# Substitutions in a nanobody facing a HigA-family antidote protein

A tryptophan on a helix, with an aspartate beside it and another one turn further along, is the most distinctive feature of this binding site. It offers a broad aromatic surface next to concentrated negative charge. The target is a HigA family addiction module antidote protein from Pseudomonadota, and the sequence shown may be one domain of it.

Target sequence: MHMHNPAHPGEILKDWLDDLDQTIAGFADRIDVSRTTMSKIINGHSRVTADVDLRLAAALGTTEGYWLRIQTQRDLWEAKQQARPNIQRLALAA

The binder is a nanobody, a single antibody domain that reaches its target mainly through three variable loops, the CDRs. Residues in both chains are numbered sequentially along the sequences shown, not by an antibody scheme.

Starting binder sequence: EVQLVESGGGVVQPGGSLRLSCVASRINFEDAVMAWYRQTPGNQRDWLATILQLGTTFYADSVKGRFTVSRDNAKNTVYLQMNSLRPEDTALYYCRDKPYGYWGQGTLVTVSS

Here is the predicted structure of the unmutated complex.
């Protein structure tokens, strides 16, 4: 993991929409997601679901799962910022 | 750590062409969404073009029809072919791995008689 504090997928999506000159409301309409749901995702109050990832892939052309993978990288980074228990690797006889 | 190295900048006459390269290391390039930006002194970086994993492209209106972004996953490289260059295209050009905040050092393009 070579990212410091990877951005939330909502922040990344907002950056894309800004580059593409798309409003949050207009893009929500395009992918048939309520504006409230889209706003919550962009602001980090809701997670990207598999359904939303597929809608984003259809609209933007990203590979399926792209936004979920971004979210996973953020989730792992956040978990690593907390104290981690010492867990021994499972030792199995050959 | 991620490294992005831009190259291919230089001095060119109006109407000329240049091809910029950006070599990326320590990322999963096949899954990367790559973009090009440029910056003039005293201004914010302007988005120019984005290329997605399977080759879909988006362009800013200011460069559409003149610039072409492409990628070579075998070389971990993204390219920007710039044609019909104008003095207004003079800038420091950057590539970016879009989902993450990594930037290269930039490569300078000067369009001048």
């Amino acid at each position: 993991m070579h990212m410091h504090n990877p951005a939330h997928p909502g922040e990344i999506l907002k950056d894309w929409l800004d580059d593409l000159d798309q409003t949050i409301a207009g893009f929500a309409d395009r992918i048939d997601v309520s504006r409230t749901t889209m706003s919550k995702i962009i602001n980090g109050h809701s997670r990207v679901t598999a359904d939303v990832d597929l809608r984003l892939a259809a609209a933007l052309g990203t590979t399926e799962g792209y936004w979920l993978r971004i979210q996973t990288q953020r989730d792992l980074w956040e978990a690593k910022q907390q104290a981690r228990p010492n867990i021994q690797r499972l030792a199995l006889a050959a | 750590e991620v490294q992005l190295v831009e190259s291919g900048g230089g001095v060119v006459q109006p109407g000329g062409s240049l091809r910029l390269s950006c070599v990326a290391s320590r990322i999963n390039f096949e899954d990367a969404v790559m973009a090009w930006y440029r910056q003039t002194p005293g201004n914010q970086r302007d988005w120019l073009a984005t290329i997605l994993q399977l080759g879909t492209t988006f362009y800013a209106d200011s460069v559409k029809g003149r610039f072409t972004v492409s990628r070579d996953n075998a070389k971990n490289t993204v390219y920007l072919q710039m044609n019909s260059l104008r003095p207004e295209d003079t800038a420091l050009y950057y590539c970016r791995d879009k989902p993450y905040g990594y930037w290269g050092q930039g490569t300078l393009v000067t369009v001048s008689s």

Structures and binding outcomes alike are computed here, not measured.

The tryptophan is target Trp16, and its acidic neighbours are Asp15 and Asp19. Around them lie greasy helix residues (Ile12, Leu20, Leu60, Ile70), the aromatic Tyr66, the basic Arg69, a small loop of Gly61, Thr62 and Thr63, and Met3 near the flexible start of the chain. In the starting model, binder CDR1 places Asp31 and Val33 against this surface, CDR2 contributes Leu52, Gln53, Leu54 and Phe58, and CDR3 brings Arg96, Lys98, Pro99, Tyr100 and Tyr102. Framework residues Tyr37 and Trp47 reach Asp19 and Leu20.

Each step below modifies the parent sequence, meaning the best design so far. A variant becomes the new parent only if it is predicted to bind better.

## Step 1: Leu54 to Val with Arg96 to Ser

Once the variant with Leu54 to Val and Arg96 to Ser is considered, binding is expected to decrease relative to the parent sequence, which stays in place. In the parent, binder Leu54 in CDR2 rests against target Thr63, while Arg96 in CDR3 forms a salt bridge with Asp15. Val54 only grazes Gly61, and Ser96 has no lasting contact. Tyr37 also loses its hydrogen bond to Asp19, and Trp47 its packing on Leu20. Serine carries no charge to pair with Asp15, which probably contributes, but the two substitutions are not separated.

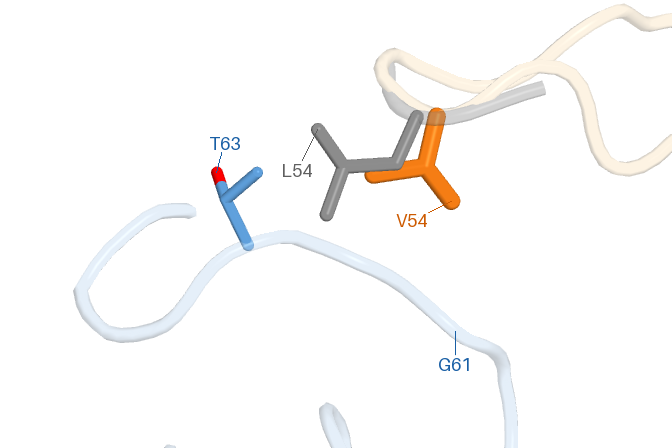
Close-up of Leu54 to Val, with the old side chain in gray, the new one in orange and target residues Gly61 and Thr63 in blue. Each close-up shows one of several predicted models, with close polar atoms joined by dashes; the text goes by what most predictions agree on, which may be fewer bonds.

## Step 2: Thr56 to Ile with Lys98 to Met

Entry note: the variant with Thr56 to Ile and Lys98 to Met is predicted to bind the target less tightly than the parent sequence, which is kept. Lys98, in CDR3, forms salt bridges with target Asp15 and Asp19 and lies against Trp16. Met98 has only marginal contact with Trp16 and Asp19. In CDR2, Thr56 grazes Leu60, whereas Ile56 packs on Gly61. Tyr100 no longer touches Met3. Methionine is uncharged and cannot answer the two aspartates, a likely part of the loss, though the pair is tested only together.

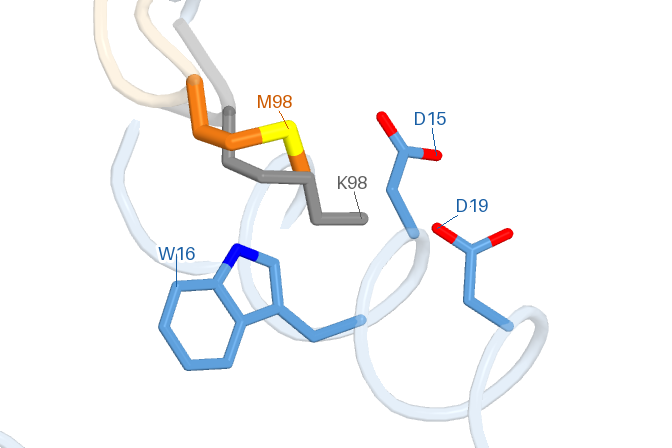
Close-up of Lys98 to Met, with target residues Asp15, Trp16 and Asp19.

## Step 3: Leu52 to Phe with Phe58 to Tyr

Predicted affinity for the variant with Leu52 to Phe and Phe58 to Tyr stays about the same, so the parent sequence is unchanged. Both positions are in CDR2. Leu52 packs on target Trp16, Gly61 and Thr62; Phe52 keeps all three and adds Leu60. Phe58 packs on Leu20; Tyr58 does too, while also touching Leu60 and hydrogen bonding to its backbone. The added contacts bring no predicted gain, and the contacts alone do not say why.

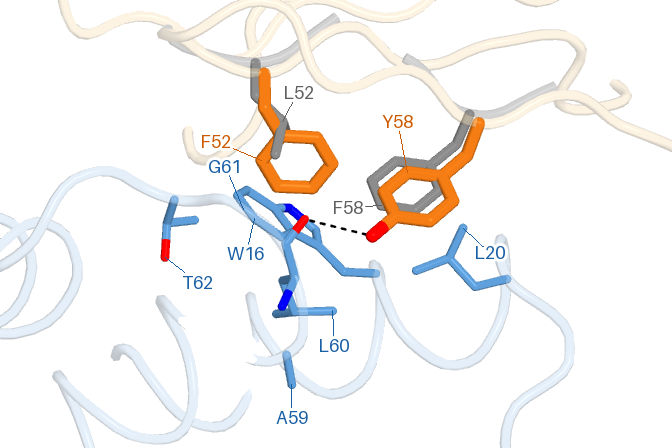
Close-up of Leu52 to Phe and Phe58 to Tyr, with target residues Trp16, Leu20, Ala59, Leu60, Gly61 and Thr62.

## Step 4: Asp31 to Glu with Leu54 to Tyr

Our model suggests that Asp31 to Glu combined with Leu54 to Tyr hinders recognition of the target, and the parent sequence stays. Asp31, in CDR1, forms a salt bridge with target Arg69. Glu31 retains the acidic group and the bridge, and adds a hydrogen bond to Thr63. In CDR2, Tyr54 packs on Thr63 just as Leu54 does. Nothing in these contacts explains the predicted loss, nor does the pair reveal which substitution is responsible.

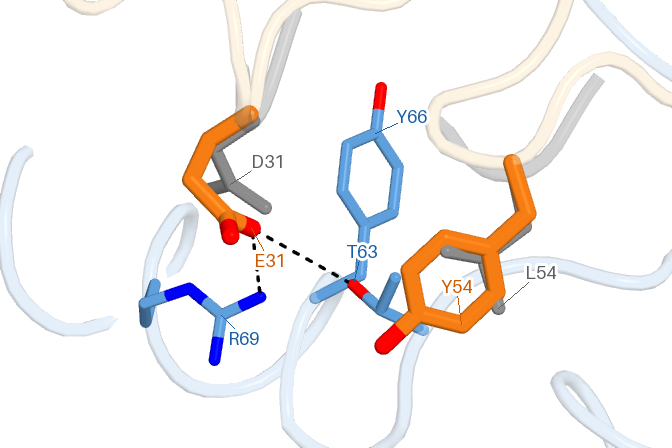
Close-up of Asp31 to Glu and Leu54 to Tyr, with target residues Thr63, Tyr66 and Arg69.

## Step 5: Val33 to Met with Tyr100 to Ile

Relative to the parent sequence, Val33 to Met together with Tyr100 to Ile makes the predicted interaction with the target much weaker, and neither is carried forward. Val33, in CDR1, nestles against target Trp16 and Tyr66; Tyr100, in CDR3, packs on Met3. For the variant, the prediction settles on no reliable placement, so its new contacts cannot be read. Methionine is longer than valine and isoleucine lacks tyrosine's ring, but which change matters more remains open.

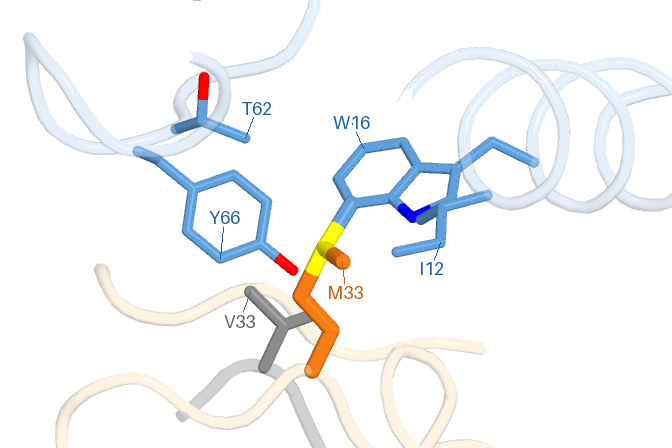
Close-up of Val33 to Met, with target residues Ile12, Trp16, Thr62 and Tyr66.

## Step 6: Gln53 to Asn

Once the Gln53 to Asn variant is considered, binding is expected to decrease sharply relative to the parent sequence, which remains the reference. Gln53, in CDR2, hydrogen bonds to target Thr63 and packs on both Thr63 and Tyr66. The model of the variant is too uncertain to show what Asn53 does instead. Asparagine has the same amide group on a shorter side chain, so insufficient reach is a plausible reason.

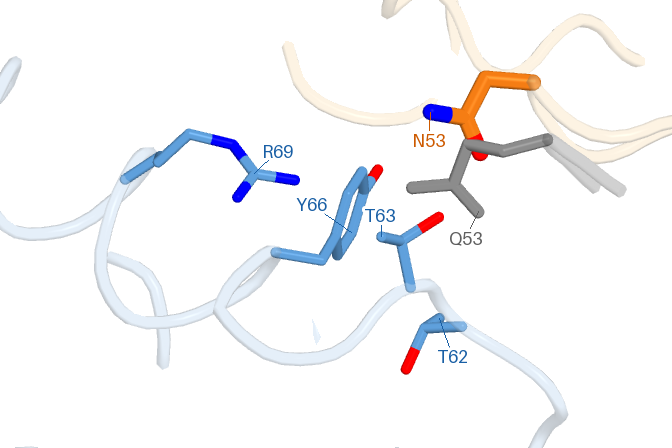
Close-up of Gln53 to Asn, with target residues Thr62, Thr63, Tyr66 and Arg69.

## Step 7: Lys98 to Arg with Tyr100 to Pro

Entry note: the variant with Lys98 to Arg and Tyr100 to Pro is predicted to bind the target less tightly than the parent sequence, which is retained. Arg98 preserves everything Lys98 does in CDR3: salt bridges with target Asp15 and Asp19, and packing on Trp16. Its backbone also gains a hydrogen bond to Tyr66. Pro100, by contrast, loses the contact that Tyr100 makes with Met3. That is the only listed loss, and it may matter, but the pair does not isolate it.

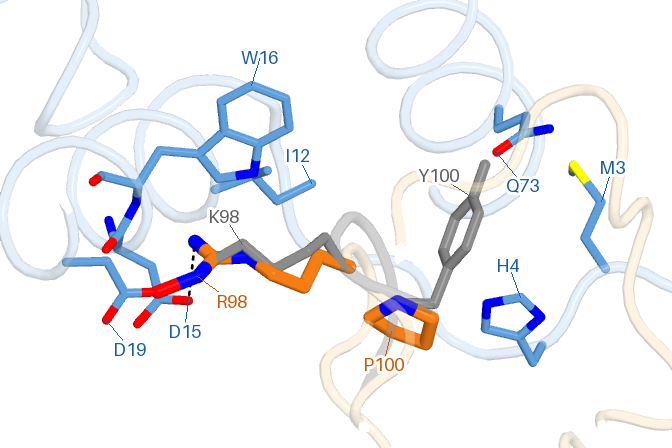
Close-up of Lys98 to Arg and Tyr100 to Pro, with target residues Met3, His4, Ile12, Asp15, Trp16, Asp19 and Gln73.

## Step 8: Lys98 to Gly

Predicted affinity for the Lys98 to Gly variant goes down by a large margin, and the parent sequence stands. Lys98 bridges target Asp15 and Asp19 and packs on Trp16; Gly98 has no steady contact. The whole binder shifts in the model. Leu54 now touches Gly61, and Phe58 touches Trp16 and Asp19, but Tyr37 loses its hydrogen bond to Asp19, Trp47 its contact with Leu20, and Leu52 its contact with Gly61. Glycine has neither charge nor side-chain bulk, which probably leaves the acidic patch unanswered.

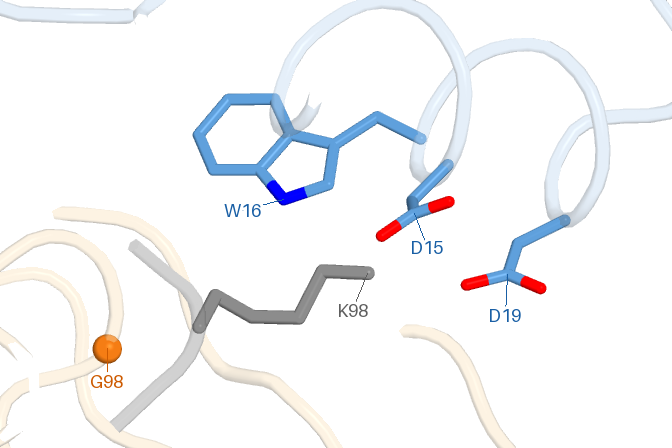
Close-up of Lys98 to Gly, with target residues Asp15, Trp16 and Asp19.

## Step 9: Ala32 to Leu

Our model suggests that Ala32 to Leu hinders recognition of the target, so the parent sequence does not change. Position 32 is in CDR1, between Asp31 and Val33, which both meet the target. Neither Ala32 nor Leu32 has a steady target contact of its own, and no other contact is seen to change. The modelled interface therefore does not explain the result.

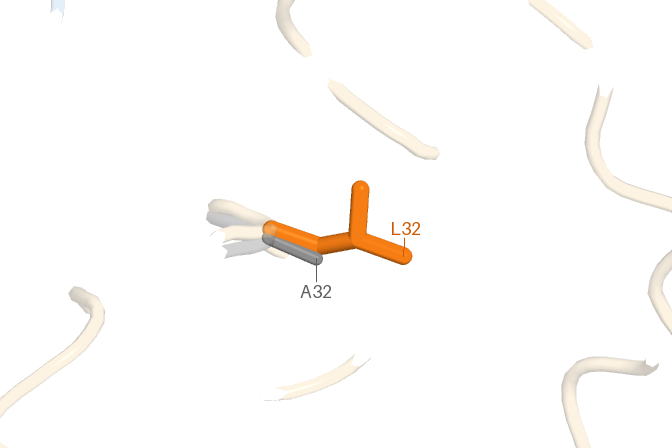
Close-up of Ala32 to Leu, where no target residue is close enough to be drawn.

## Step 10: Leu52 to Phe with Gln53 to Met

Relative to the parent sequence, Leu52 to Phe combined with Gln53 to Met makes the predicted interaction neither clearly stronger nor weaker, and the parent is kept. In CDR2, Phe52 stays on target Trp16 and Thr62, trading Gly61 for Leu60. Met53 gives up the hydrogen bond to Thr63 but packs on Thr62, Thr63 and Tyr66. Leu54 gains packing and a backbone-to-backbone hydrogen bond with Gly61, and Thr56 touches Leu60. Against this, Val33 loses Tyr66 and Pro99 loses Ile70. Methionine is about as long as glutamine, so retained reach may offset the lost polarity.

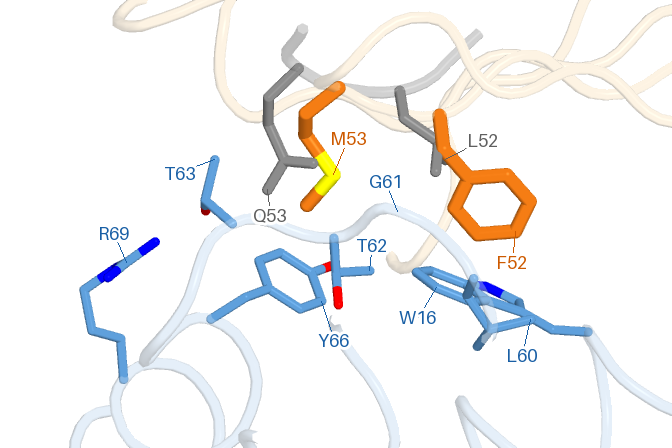
Close-up of Leu52 to Phe and Gln53 to Met, with target residues Trp16, Leu60, Gly61, Thr62, Thr63, Tyr66 and Arg69.

## Step 11: Gln53 to Leu

Once the Gln53 to Leu variant is considered, binding is expected to decrease relative to the parent sequence, which is left as it was. Leu53 has no steady contact, so the hydrogen bond to target Thr63 and the packing on Thr63 and Tyr66 all vanish. Asp31 newly touches Tyr66, but Leu54 loses Thr63, Pro99 loses Ile70 and Tyr100 loses Met3. Leucine is shorter than glutamine and has no polar group, which probably leaves it unable to replace those contacts.

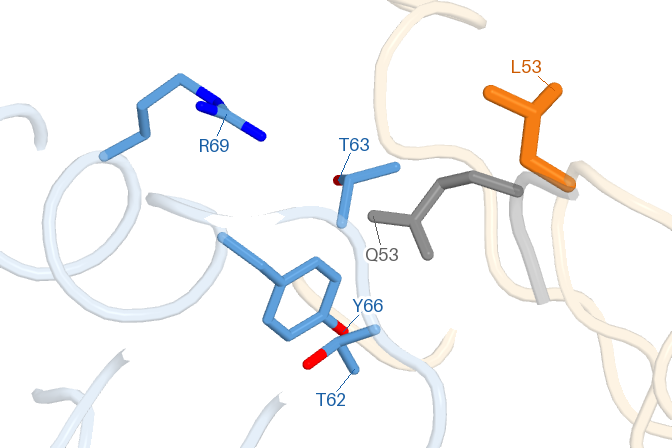
Close-up of Gln53 to Leu, with target residues Thr62, Thr63, Tyr66 and Arg69.

## Step 12: Asp31 to Pro with Tyr100 to Asn

Entry note: the variant with Asp31 to Pro and Tyr100 to Asn is predicted to bind the target far less tightly than the parent sequence, which is unchanged. In the parent, Asp31 pairs with target Arg69 from CDR1 and Tyr100 packs on Met3 from CDR3. No trustworthy arrangement emerges for the variant, so its contacts stay unknown. Proline has no charge to offer Arg69, a plausible contribution, but Tyr100 changes at the same time.

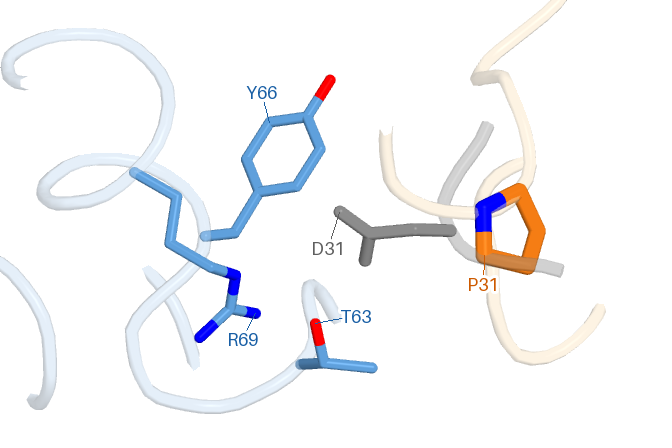
Close-up of Asp31 to Pro, with target residues Thr63, Tyr66 and Arg69.

## Step 13: Val33 to Tyr

Predicted affinity for the Val33 to Tyr variant goes down by a large margin, and the parent sequence stays. Val33 sits in CDR1 against target Trp16 and Tyr66. With Tyr33 the model again finds no dependable pose, and so gives no new contacts to compare. Tyrosine is much bulkier than valine; a lack of room here is a reasonable inference, and it is also compatible with the methionine result in Step 5.

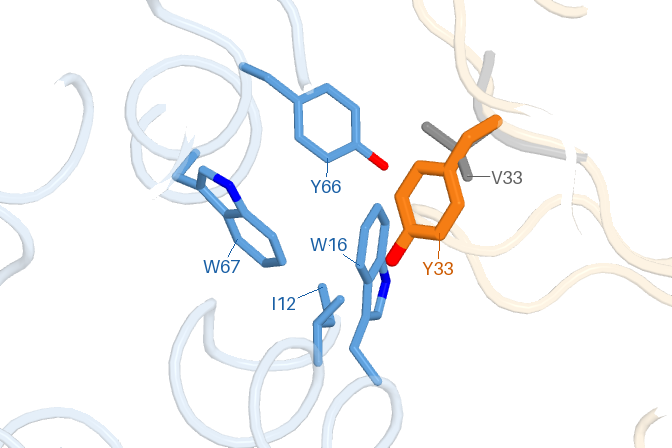
Close-up of Val33 to Tyr, with the variant laid onto the earlier design's pose and target residues Ile12, Trp16, Tyr66 and Trp67.

## Step 14: Tyr102 to Leu

Our model suggests that Tyr102 to Leu enhances recognition of the target, and Leu102 is carried forward into a new parent sequence. Tyr102, late in CDR3, hydrogen bonds to the backbone of target His2 and packs on Met3. Leu102 keeps the Met3 contact but not the hydrogen bond, and neighbouring Tyr100 also loses Met3. The count of interactions falls while the prediction improves, so the contacts do not account for the gain.

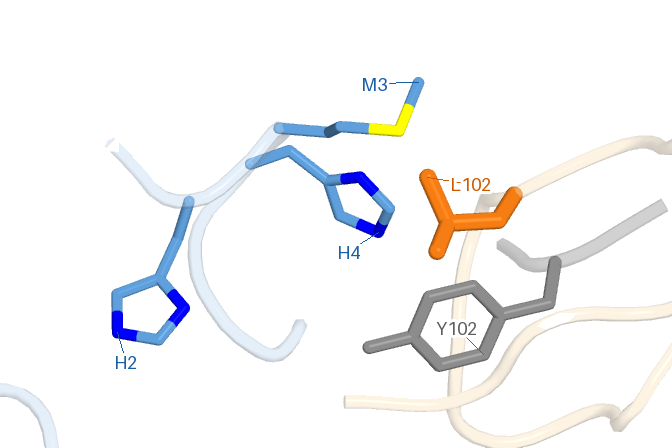
Close-up of Tyr102 to Leu, with target residues His2, Met3 and His4.

## Step 15: Glu30 to Gly

Relative to the parent sequence, Glu30 to Gly makes the predicted interaction with the target neither clearly stronger nor weaker, so Glu30 remains. This CDR1 position has no steady target contact with either residue. Tyr100 regains its packing on target Met3 in the variant, without any predicted benefit. The level result fits a side chain that takes no direct part in the interface.

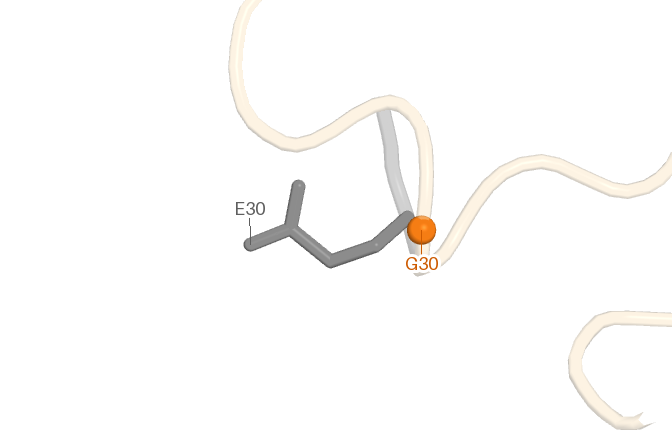
Close-up of Glu30 to Gly, where no target residue is close enough to be drawn.

## Step 16: Asn28 to Asp with Leu52 to Val

Once the variant with Asn28 to Asp and Leu52 to Val is considered, binding is expected to increase relative to the parent sequence, and both substitutions are carried forward. Position 28, in CDR1, has no steady target contact before or after. In CDR2, Val52 packs on target Trp16 and Gly61, as Leu52 does in this parent. Nearby, Gln53 gains a hydrogen bond to the backbone of Thr63, and Phe58 gains packing on Leu60. The smaller Val52 may let CDR2 settle more favourably, but the pair does not prove it.

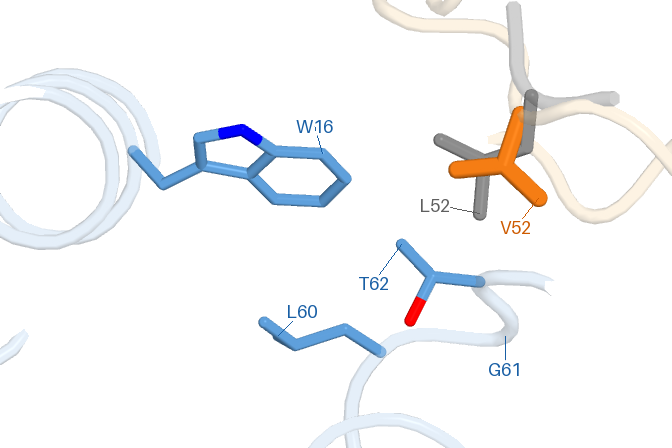
Close-up of Leu52 to Val, with target residues Trp16, Leu60, Gly61 and Thr62.

## Step 17: Pro99 to Leu

Entry note: the Pro99 to Leu variant is predicted to bind the target more tightly than the parent sequence, and Leu99 is carried forward. Pro99, in CDR3, packs on target Tyr66 and Ile70. Leu99 keeps Ile70 and exchanges Tyr66 for Met3, while Val52 gains contact with Thr62. Leucine's larger, flexible greasy side chain probably suits the nonpolar surfaces of Met3 and Ile70.

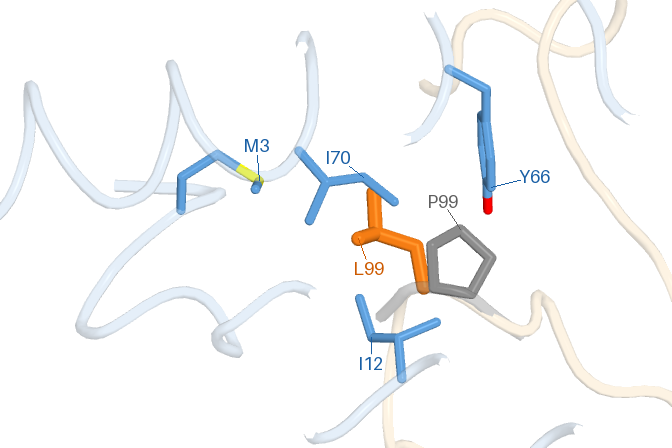
Close-up of Pro99 to Leu, with target residues Met3, Ile12, Tyr66 and Ile70.

## Step 18: Phe58 to Trp

Predicted affinity for the Phe58 to Trp variant stays about the same, and Phe58 is retained. Phe58, in CDR2, packs on target Leu20 and Leu60. Trp58 does the same and adds a hydrogen bond to the backbone of Leu60, while Thr50 comes to touch Trp16. As with tyrosine in Step 3, the extra hydrogen bond brings no predicted advantage; greasy aromatic contact may already supply most of what this position offers.

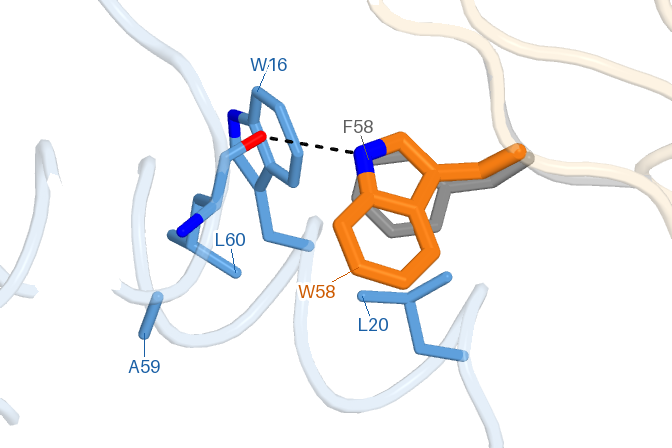
Close-up of Phe58 to Trp, with target residues Trp16, Leu20, Ala59 and Leu60.

## The resulting design

The best design is the parent sequence left after Step 17. It carries Asn28 to Asp, Leu52 to Val, Pro99 to Leu and Tyr102 to Leu, and is predicted to bind far better than the starting binder, with a confidently modelled interface.

Final binder sequence: EVQLVESGGGVVQPGGSLRLSCVASRIDFEDAVMAWYRQTPGNQRDWLATIVQLGTTFYADSVKGRFTVSRDNAKNTVYLQMNSLRPEDTALYYCRDKLYGLWGQGTLVTVSS

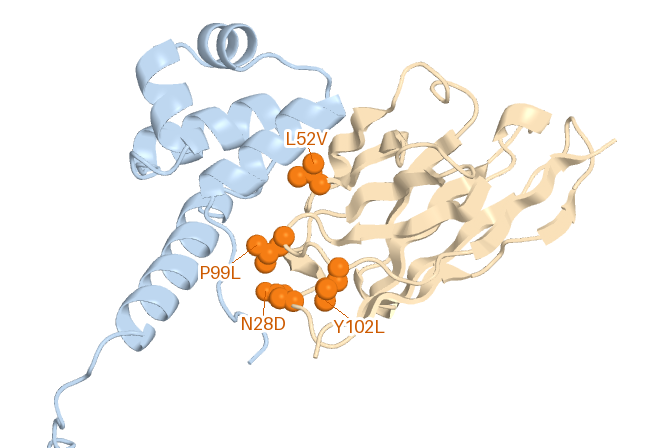
The whole final complex, with the target in pale blue, the binder in pale orange and the side chains that differ from the start shown as orange spheres.

## What this target wants from a binder

The predictions favor a positive charge at binder position 98, facing target Asp15 and Asp19 beside Trp16. Glycine there is strongly disfavored, and methionine fares poorly in a pair. Arginine keeps the contacts, but its only test is confounded by a change at Tyr100. Arg96 adds a salt bridge to Asp15 and seems worth keeping, though its loss is tested only alongside another change.

CDR1 appears to need a compact, greasy residue at position 33: valine is favored, and the bulkier tyrosine is strongly disfavored. Asp31 pairs with Arg69; its replacements do poorly, but always in company. Ala32 is best left small, even though the contacts do not show why.

In CDR2, position 53 favors a side chain with reach. Glutamine works, asparagine and leucine do worse, and methionine holds level when paired with Phe52. Position 52 accepts greasy residues, with valine part of a favorable pair. Position 58 wants an aromatic, and phenylalanine suffices.

In CDR3, leucine is favored at both 99 and 102, near Met3. Every change at Tyr100 accompanies a worse prediction, but none is tested alone, so keeping it is the cautious choice. Tyr37 and Trp47 support the modelled interface but are never varied.

The main things to avoid are removing the charge facing the aspartates, crowding position 33 and shortening position 53. An extra modelled contact is no guarantee of a better prediction: several variants gain contacts without improving, and Leu102 improves while losing them.